Q: The target is a HicB family antitoxin from a type II toxin-antitoxin system in Bacteroidota, and the binder is an 85-residue minibinder.

Target sequence: MEQMKIASEKIVPIDFDAEELPVEIRELRPVVFREETSYWCLLGPDPHRGIFGNGESVADALEDWLVNLRKRLKQSDENDEVLNYIRDSLNASNRDVW

Starting design: SMTKRELLEEIFSMLEEAVREDDGMGLSEREKRIAVGRLSYDRMFALFDKYGVEAAFDQQLKLLEAVRNRSVREIREALEEIMSN

Predicted starting complex, target first:
């Protein structure tokens, strides 16, 4: 899946291995970046095609992203390349839980 | 072009609907402007798909920031740039 390259000085480092993070965030590792006065969270090539979140803090941006991810996961569209990638990644993670 | 006009008409329709959805609590004019800025990102991108509009990454961020700011002026400016492609 194509991921948009964000200027490194805008990227907010995230400890994706922290156990308190939801599994979707830990496994999919979306990019969090700062732009002007807010934080954005993106997985994929751009907000239009990917999964996108925004907030006034890093936590808010991740939460918005997670809500939008879960909403999109409830949709049934076999031609959605982003959705197929996400489901494959999360299914591999579930096999590791036990 | 006809496509641009149709897109703008649909966006104006969404703006009016967003204000109406927030109007149940007796909103002030300031609060109505803020509600207009609550356009759903998903609804806006669905209109781009419907009308075959493409926007560069930076243009999308400018539009999304305008929506976050709840500014009709900024939203119009960002949309005009996208439709100038």
């Amino acid at each position: 899946m194509e991921q948009m390259k964000i200027a490194s000085e805008k990227i907010v480092p995230i400890d994706f291995d922290a156990e308190e993070l939801p599994v979707e965030i830990r496994e999919l590792r979306p990019v969090v970046f700062r732009e002007e006065t807010s934080y954005w969270c993106l997985l994929g090539p751009d907000p239009h095609r990917g999964i996108f979140g925004n907030g006034e803090s890093v936590a808010d941006a991740l939460e918005d992203w997670l809500v939008n991810l879960r909403k999109r996961l409830k949709q049934s569209d076999e031609n959605d390349e982003v959705l197929n990638y996400i489901r494959d990644s999360l299914n591999a993670s579930n096999r590791d839980v036990w | 072009s006809m496509t641009k006009r149709e897109l703008l008409e649909e966006i104006f329709s969404m703006l009016e609907e967003a204000v109406r959805e927030d109007d149940g609590m007796g909103l002030s004019e300031r609060e109505k402007r803020i509600a207009v800025g609550r356009l759903s990102y998903d609804r806006m991108f669905a209109l781009f798909d419907k009308y075959g509009v493409e926007a560069a990454f930076d243009q999308q961020l400018k539009l999304l920031e305008a929506v976050r700011n709840r500014s009709v002026r900024e939203i119009r400016e960002a949309l005009e740039e996208i439709m100038s492609n």

How does this design sit on the target?

A: All structures and effects here come from comparing computed models of the complex, with nothing measured. On binder helix 3, Phe57, Leu61 and Leu64 cover a largely nonpolar target surface that includes Phe33, Trp40, Pro47 and Phe52. Binder Gln60, along with Phe45 and Asp49 from helix 2, holds the target loop around His48. Binder Asp42 and Arg68 add salt bridges.

Q: What happens with D42Q and F57K together?

A: Binder Asp42 pairs with target Lys71, while Phe57 rests against target Met4, Ile6, Leu42, Asp46 and Pro47. Predicted binding is weaker than for the starting design. Gln42 hydrogen-bonds to target Asn68, and Lys57 keeps only target Met4, which binder Leu61 now also touches. Losing a salt bridge and putting a charge in a greasy patch may both contribute.

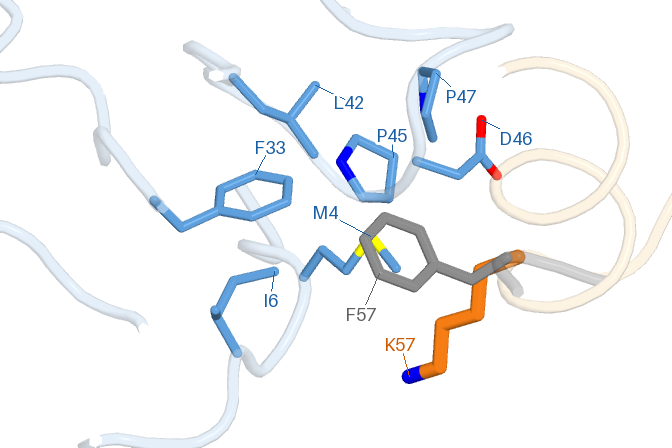
F57K, with the old side chain gray, the new one orange and target residues blue, including Met4, Ile6, Leu42 and Pro47. Only one of the repeated predictions is pictured each time, with dashes for its possible hydrogen bonds; the discussion ignores those that don't recur across predictions.

Q: And F57L with Q60I?

A: Binder Phe57 fills that same patch, and Gln60 lies along the target loop, hydrogen-bonding to Asp46 and the His48 backbone. The calculation strongly disfavors this candidate and gives it no reliable placement. Leucine is smaller than phenylalanine and isoleucine's side chain cannot hydrogen-bond, so either could be responsible.

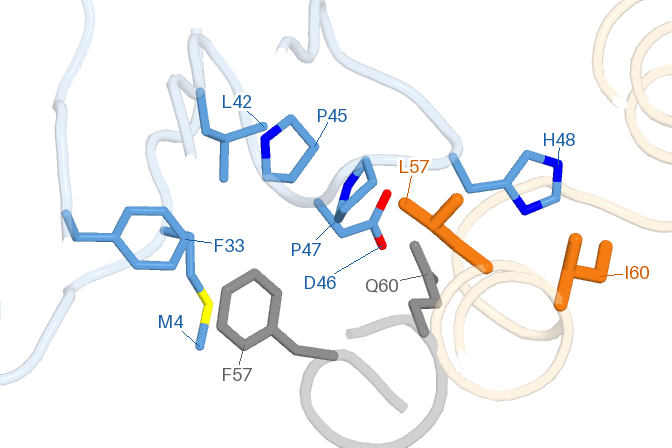
F57L and Q60I, overlaid on the earlier pose near target Met4, Asp46, Pro47 and His48.

Q: What about F45Q alone?

A: Binder Phe45 leans on target Pro47 and His48. The predicted effect is strongly negative, and the binder's position becomes uncertain. An aromatic face probably suits those two rings better than a flexible amide does.

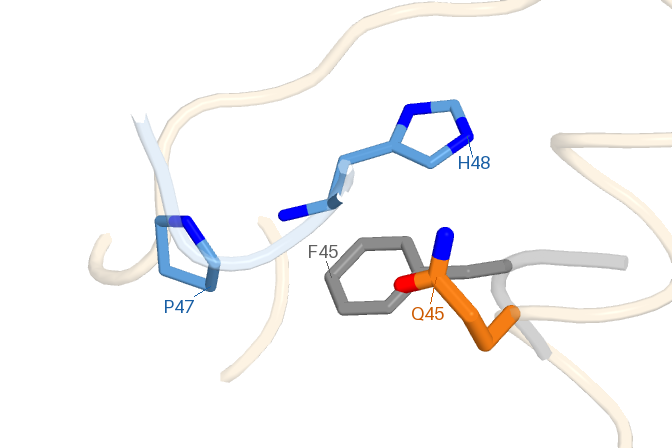
F45Q, overlaid on the earlier pose beside target Pro47 and His48.

Q: How do Y41D and L64I fare?

A: Binder Tyr41 touches target Phe52, and Leu64 sits against target Trp40, Pro47 and Phe52. The modelled interface improves, so both mutations are carried forward in the best design so far. The new residues keep the same partners, while binder Leu61 gains target Pro47 and binder Arg68 forms a salt bridge with target Asp64. The helices may settle more snugly, though neither mutation can be credited alone.

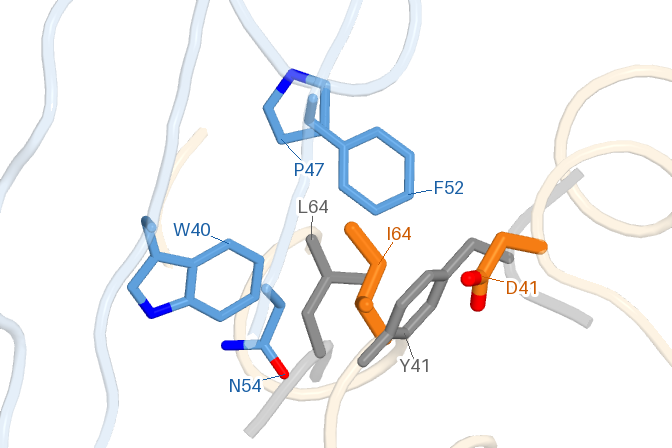
L64I and Y41D with target Trp40, Pro47, Phe52 and Asn54.

Q: What does L61S do to that design?

A: Binder Leu61 now contacts target Trp40 and Pro47. Serine is expected to hurt badly, and no dependable binding arrangement emerges. It is probably too short to cover this surface.

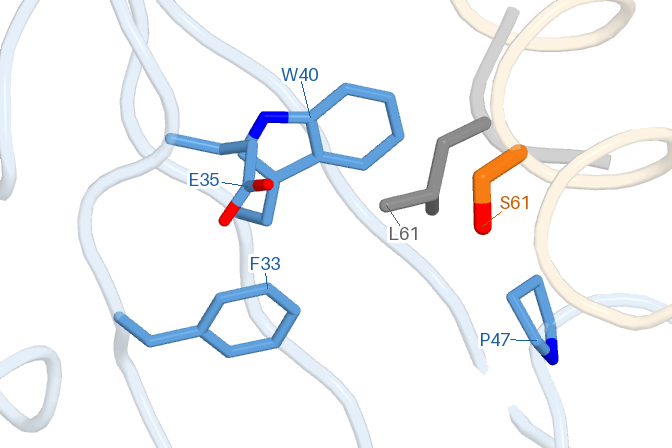
L61S with target Phe33, Glu35, Trp40 and Pro47.

Q: And I64W?

A: Binder Ile64 nestles among target Trp40, Pro47 and Phe52. The modelled interface deteriorates sharply, leaving no trustworthy contacts to describe. A site that accepts leucine and isoleucine may lack room for an indole ring.

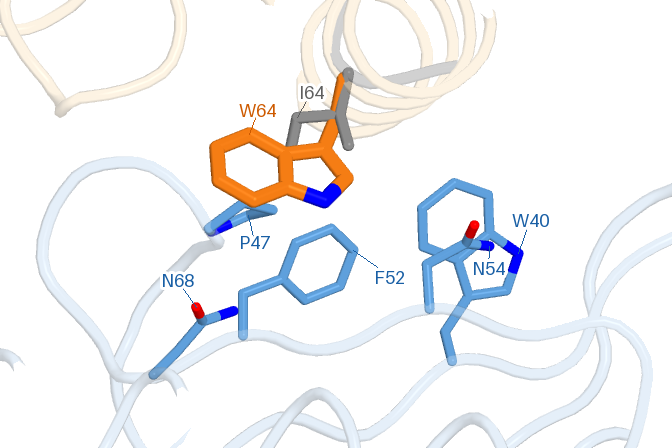
I64W near target Trp40, Pro47 and Phe52.

Q: What about K62R with R73E?

A: Neither binder residue, Lys62 on helix 3 or Arg73 on helix 4, consistently touches the target. Predicted binding is far weaker, and the docking is uncertain. The contacts do not explain this result.

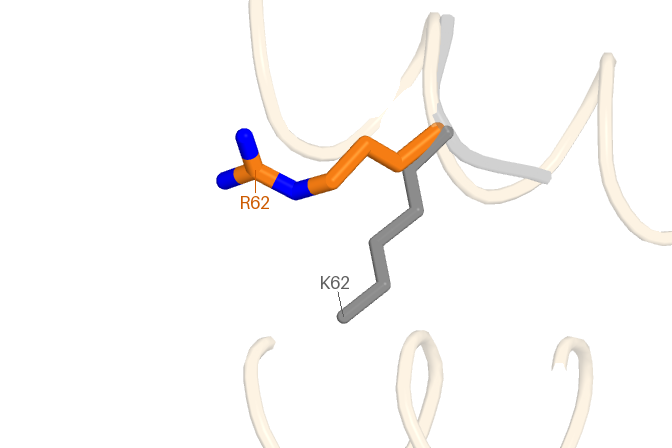
K62R, with no target residue close enough to show.

Q: How does V53S compare?

A: Val53, in a binder loop, only grazes target His48. The calculation heavily disfavors serine and cannot place the binder reliably. So light a contact explains little, although valine may help support the turn into helix 3.

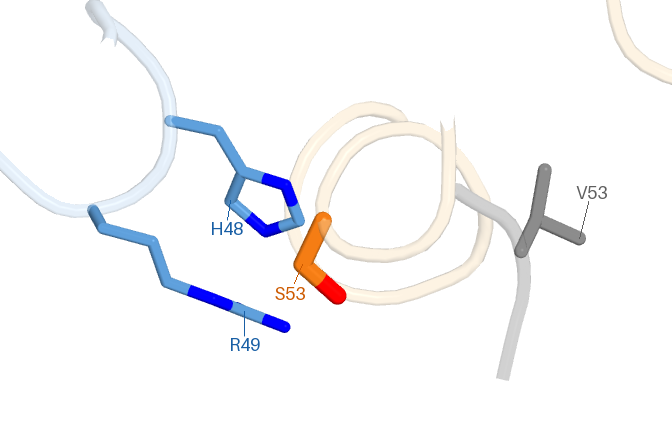
V53S, overlaid on the earlier pose near target His48 and Arg49.

Q: What comes of Q60R?

A: Binder Gln60 hydrogen-bonds to target Asp46 and the His48 backbone while resting against Pro47. The predicted effect is large and negative, with no settled pose. Arginine could in principle pair with the aspartate, but the loop seems to need glutamine's length and its ability to both donate and accept hydrogen bonds.

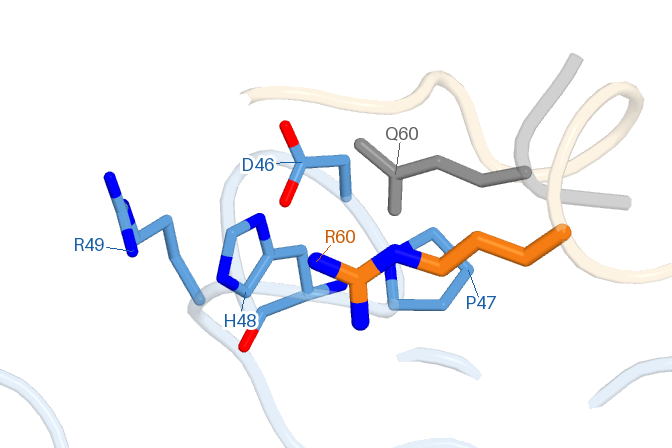
Q60R, overlaid on the earlier pose beside target Asp46, Pro47, His48 and Arg49.

Q: And L61Y?

A: Binder Leu61 lies against target Trp40 and Pro47. With tyrosine, predicted binding is much weaker and the complex is poorly defined. Taken with the serine result, this suggests that the position needs reach but has trouble fitting a rigid ring.

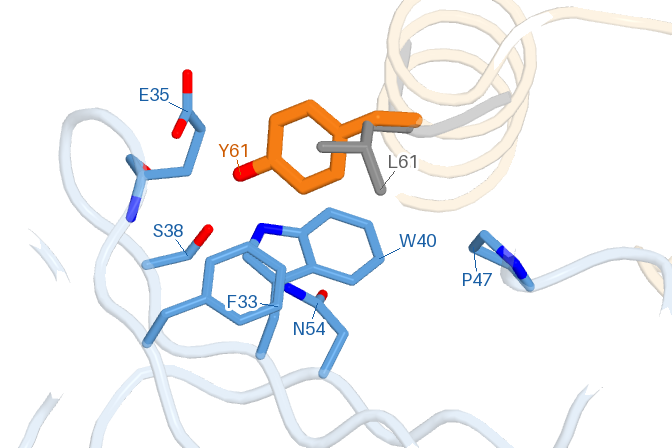
L61Y, overlaid on the earlier pose near target Phe33, Glu35, Trp40 and Pro47.

Q: What happens with D22V?

A: Asp22, on binder helix 1, has no lasting contact with the target. The modelled interface improves greatly, and this candidate becomes the best design so far. Val22 makes no steady contact either, so any explanation is indirect, perhaps a change in how the binder's own helices pack.

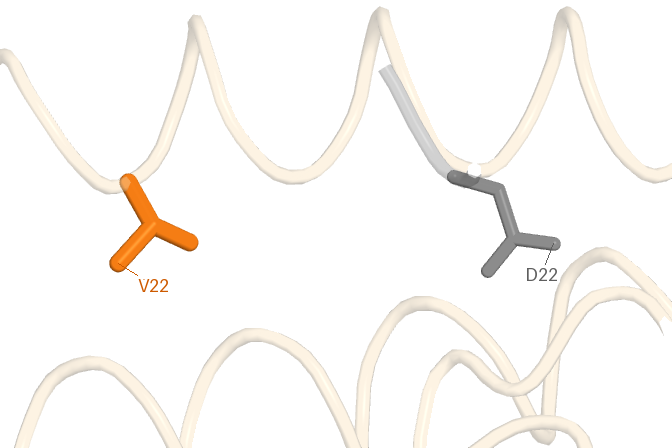
D22V, with the old binder overlaid on the new pose and no target residue close enough to show.

Q: How about L7I?

A: Binder Leu7, also on helix 1, has no regular target partner. The predicted effect is positive, so L7I joins the best design so far. Ile7 still has no partner, but binder Arg33 now hydrogen-bonds to target Asn54 and touches Glu56. Binder Phe57 loses a contact with target Phe33, and binder Asp41 comes near the like charge of target Asp64. A small internal repacking may shift helix 2, with the gains outweighing the costs.

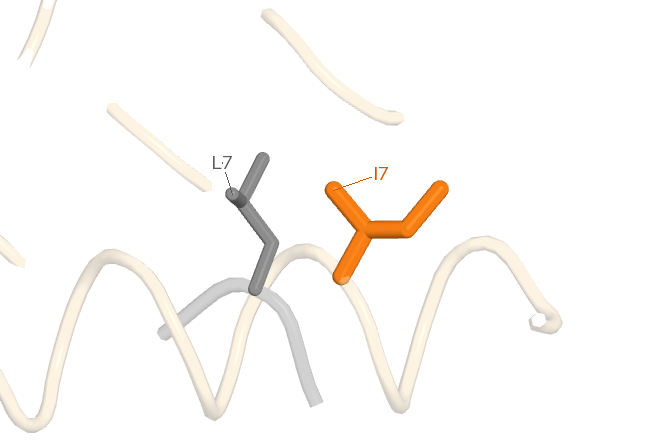
L7I, with no target residue near enough to draw.

Q: What do D41L and F57V do together?

A: Binder Asp41 touches target Phe52 close to Asp64, and Phe57 covers the target patch around Met4, Leu42 and Pro47. The pair is expected to hurt greatly. Leu41 only brushes Phe52, and Val57 retains just Met4. Binder Arg33 loses target Asn54 and Glu56, and binder Arg38 loses target Val67, although a backbone hydrogen bond appears between binder Phe45 and target His48. Valine probably underfills the patch, but its share of the loss is not isolated.

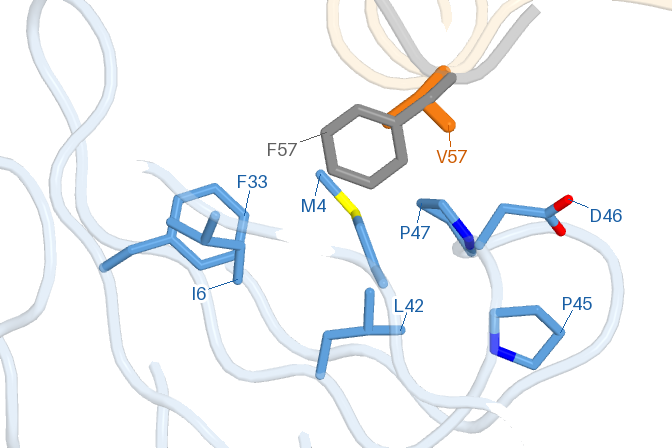
F57V near target Met4, Ile6, Leu42 and Pro47.

Q: And D41L paired with R30E?

A: Binder Arg30 forms a salt bridge with target Asp60, and Asp41 again starts against target Phe52. The modelled interface deteriorates. Glu30 has no steady partner, and Leu41 hardly reaches Phe52. Binder Arg33 again lets go, and Leu61 loses target Phe33. New contacts from binder Phe45 and Gln60 to target His48, and from binder Arg68 to target Asn54, apparently do not compensate. Reversing a charge opposite an acid is a plausible cost, though D41L may also contribute.

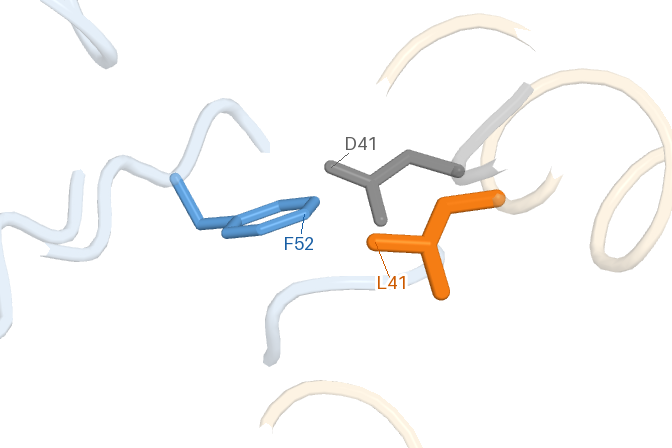
D41L beside target Phe52.

Q: What about D42Y with R68Y?

A: Binder Asp42 pairs with target Lys71, while Arg68 pairs with target Asp64 and hydrogen-bonds to the Asn54 backbone. This candidate is strongly disfavored by the calculation. Tyr42 finds no stable contact, and Tyr68 merely skims target Phe52. The rings seem to offer little in exchange for the lost charge pairing.

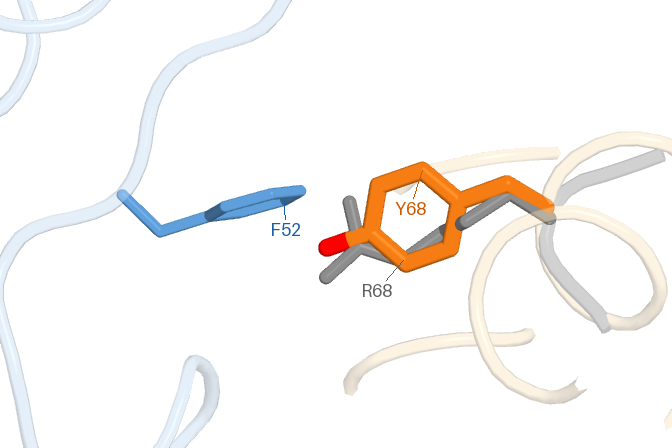
R68Y near target Phe52, with the old binder overlaid on the new pose.

Q: How does L61K fare?

A: In the best design so far, binder Leu61 touches target Phe33, Trp40 and Pro47. Predicted binding is essentially unchanged, and leucine stays. Lys61 lies against Phe33 and Trp40 and forms a salt bridge with target Glu35, but also approaches the like charge of target Lys10. Binder Glu65 gains a hydrogen bond to Trp40. Lysine's long, flexible stem probably stands in for leucine in a way that serine and tyrosine cannot.

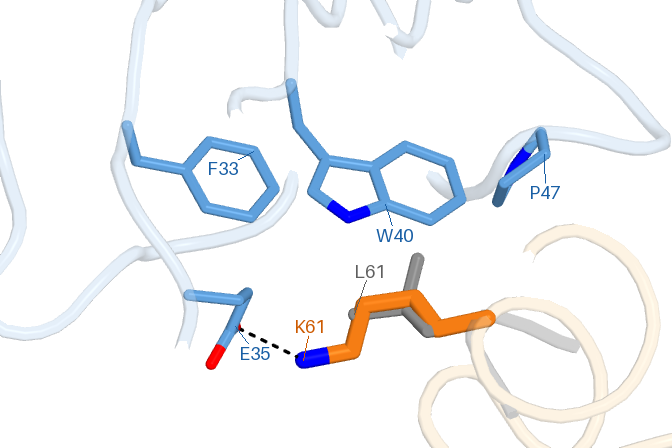
L61K with target Phe33, Glu35, Trp40 and Pro47.

Q: Which design ranks highest overall?

A: The one carrying L7I, D22V, Y41D and L64I. Its interface is confidently modelled, and its predicted binding is far stronger than that of the starting design.

Its sequence: SMTKREILEEIFSMLEEAVREVDGMGLSEREKRIAVGRLSDDRMFALFDKYGVEAAFDQQLKLIEAVRNRSVREIREALEEIMSN

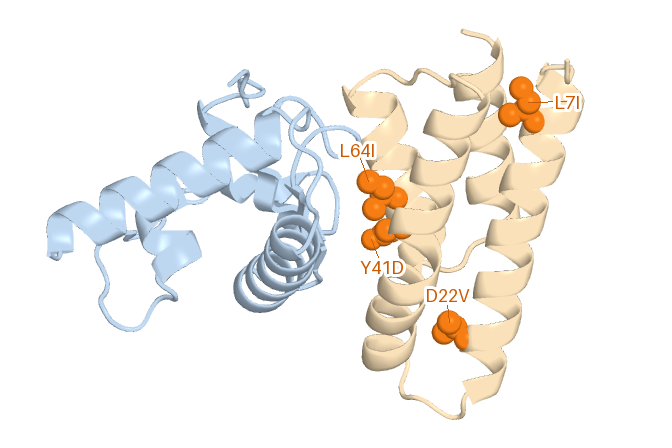
The whole final complex, with the target pale blue, the binder pale orange and the side chains changed by L7I, D22V, Y41D and L64I as orange spheres.

Q: What does this target want from a binder?

A: The predictions favor a closely fitted nonpolar center. On the binder, that means phenylalanine at 57 for the patch around target Met4 and Leu42, phenylalanine at 45 for target Pro47 and His48, and a medium aliphatic residue at 64 between target Trp40 and Phe52. Binder position 61 takes leucine or lysine, and 60 prefers glutamine for its hydrogen bonds to the target loop.

Around that center, the favored design sets binder Arg30, Arg33, Arg38 and Arg68 against the acidic target stretch of Glu56, Asp60 and Asp64, and binder Asp42 against target Lys71. The models argue against serine or tyrosine at 61, tryptophan at 64, arginine at 60 and glutamine at 45. Paired mutations that remove the ring at 57 or break the salt bridges are also disfavored. Positions with little or no target contact matter too: the predictions favor binder Val22 and Ile7, and disfavor V53S and the combination of K62R with R73E.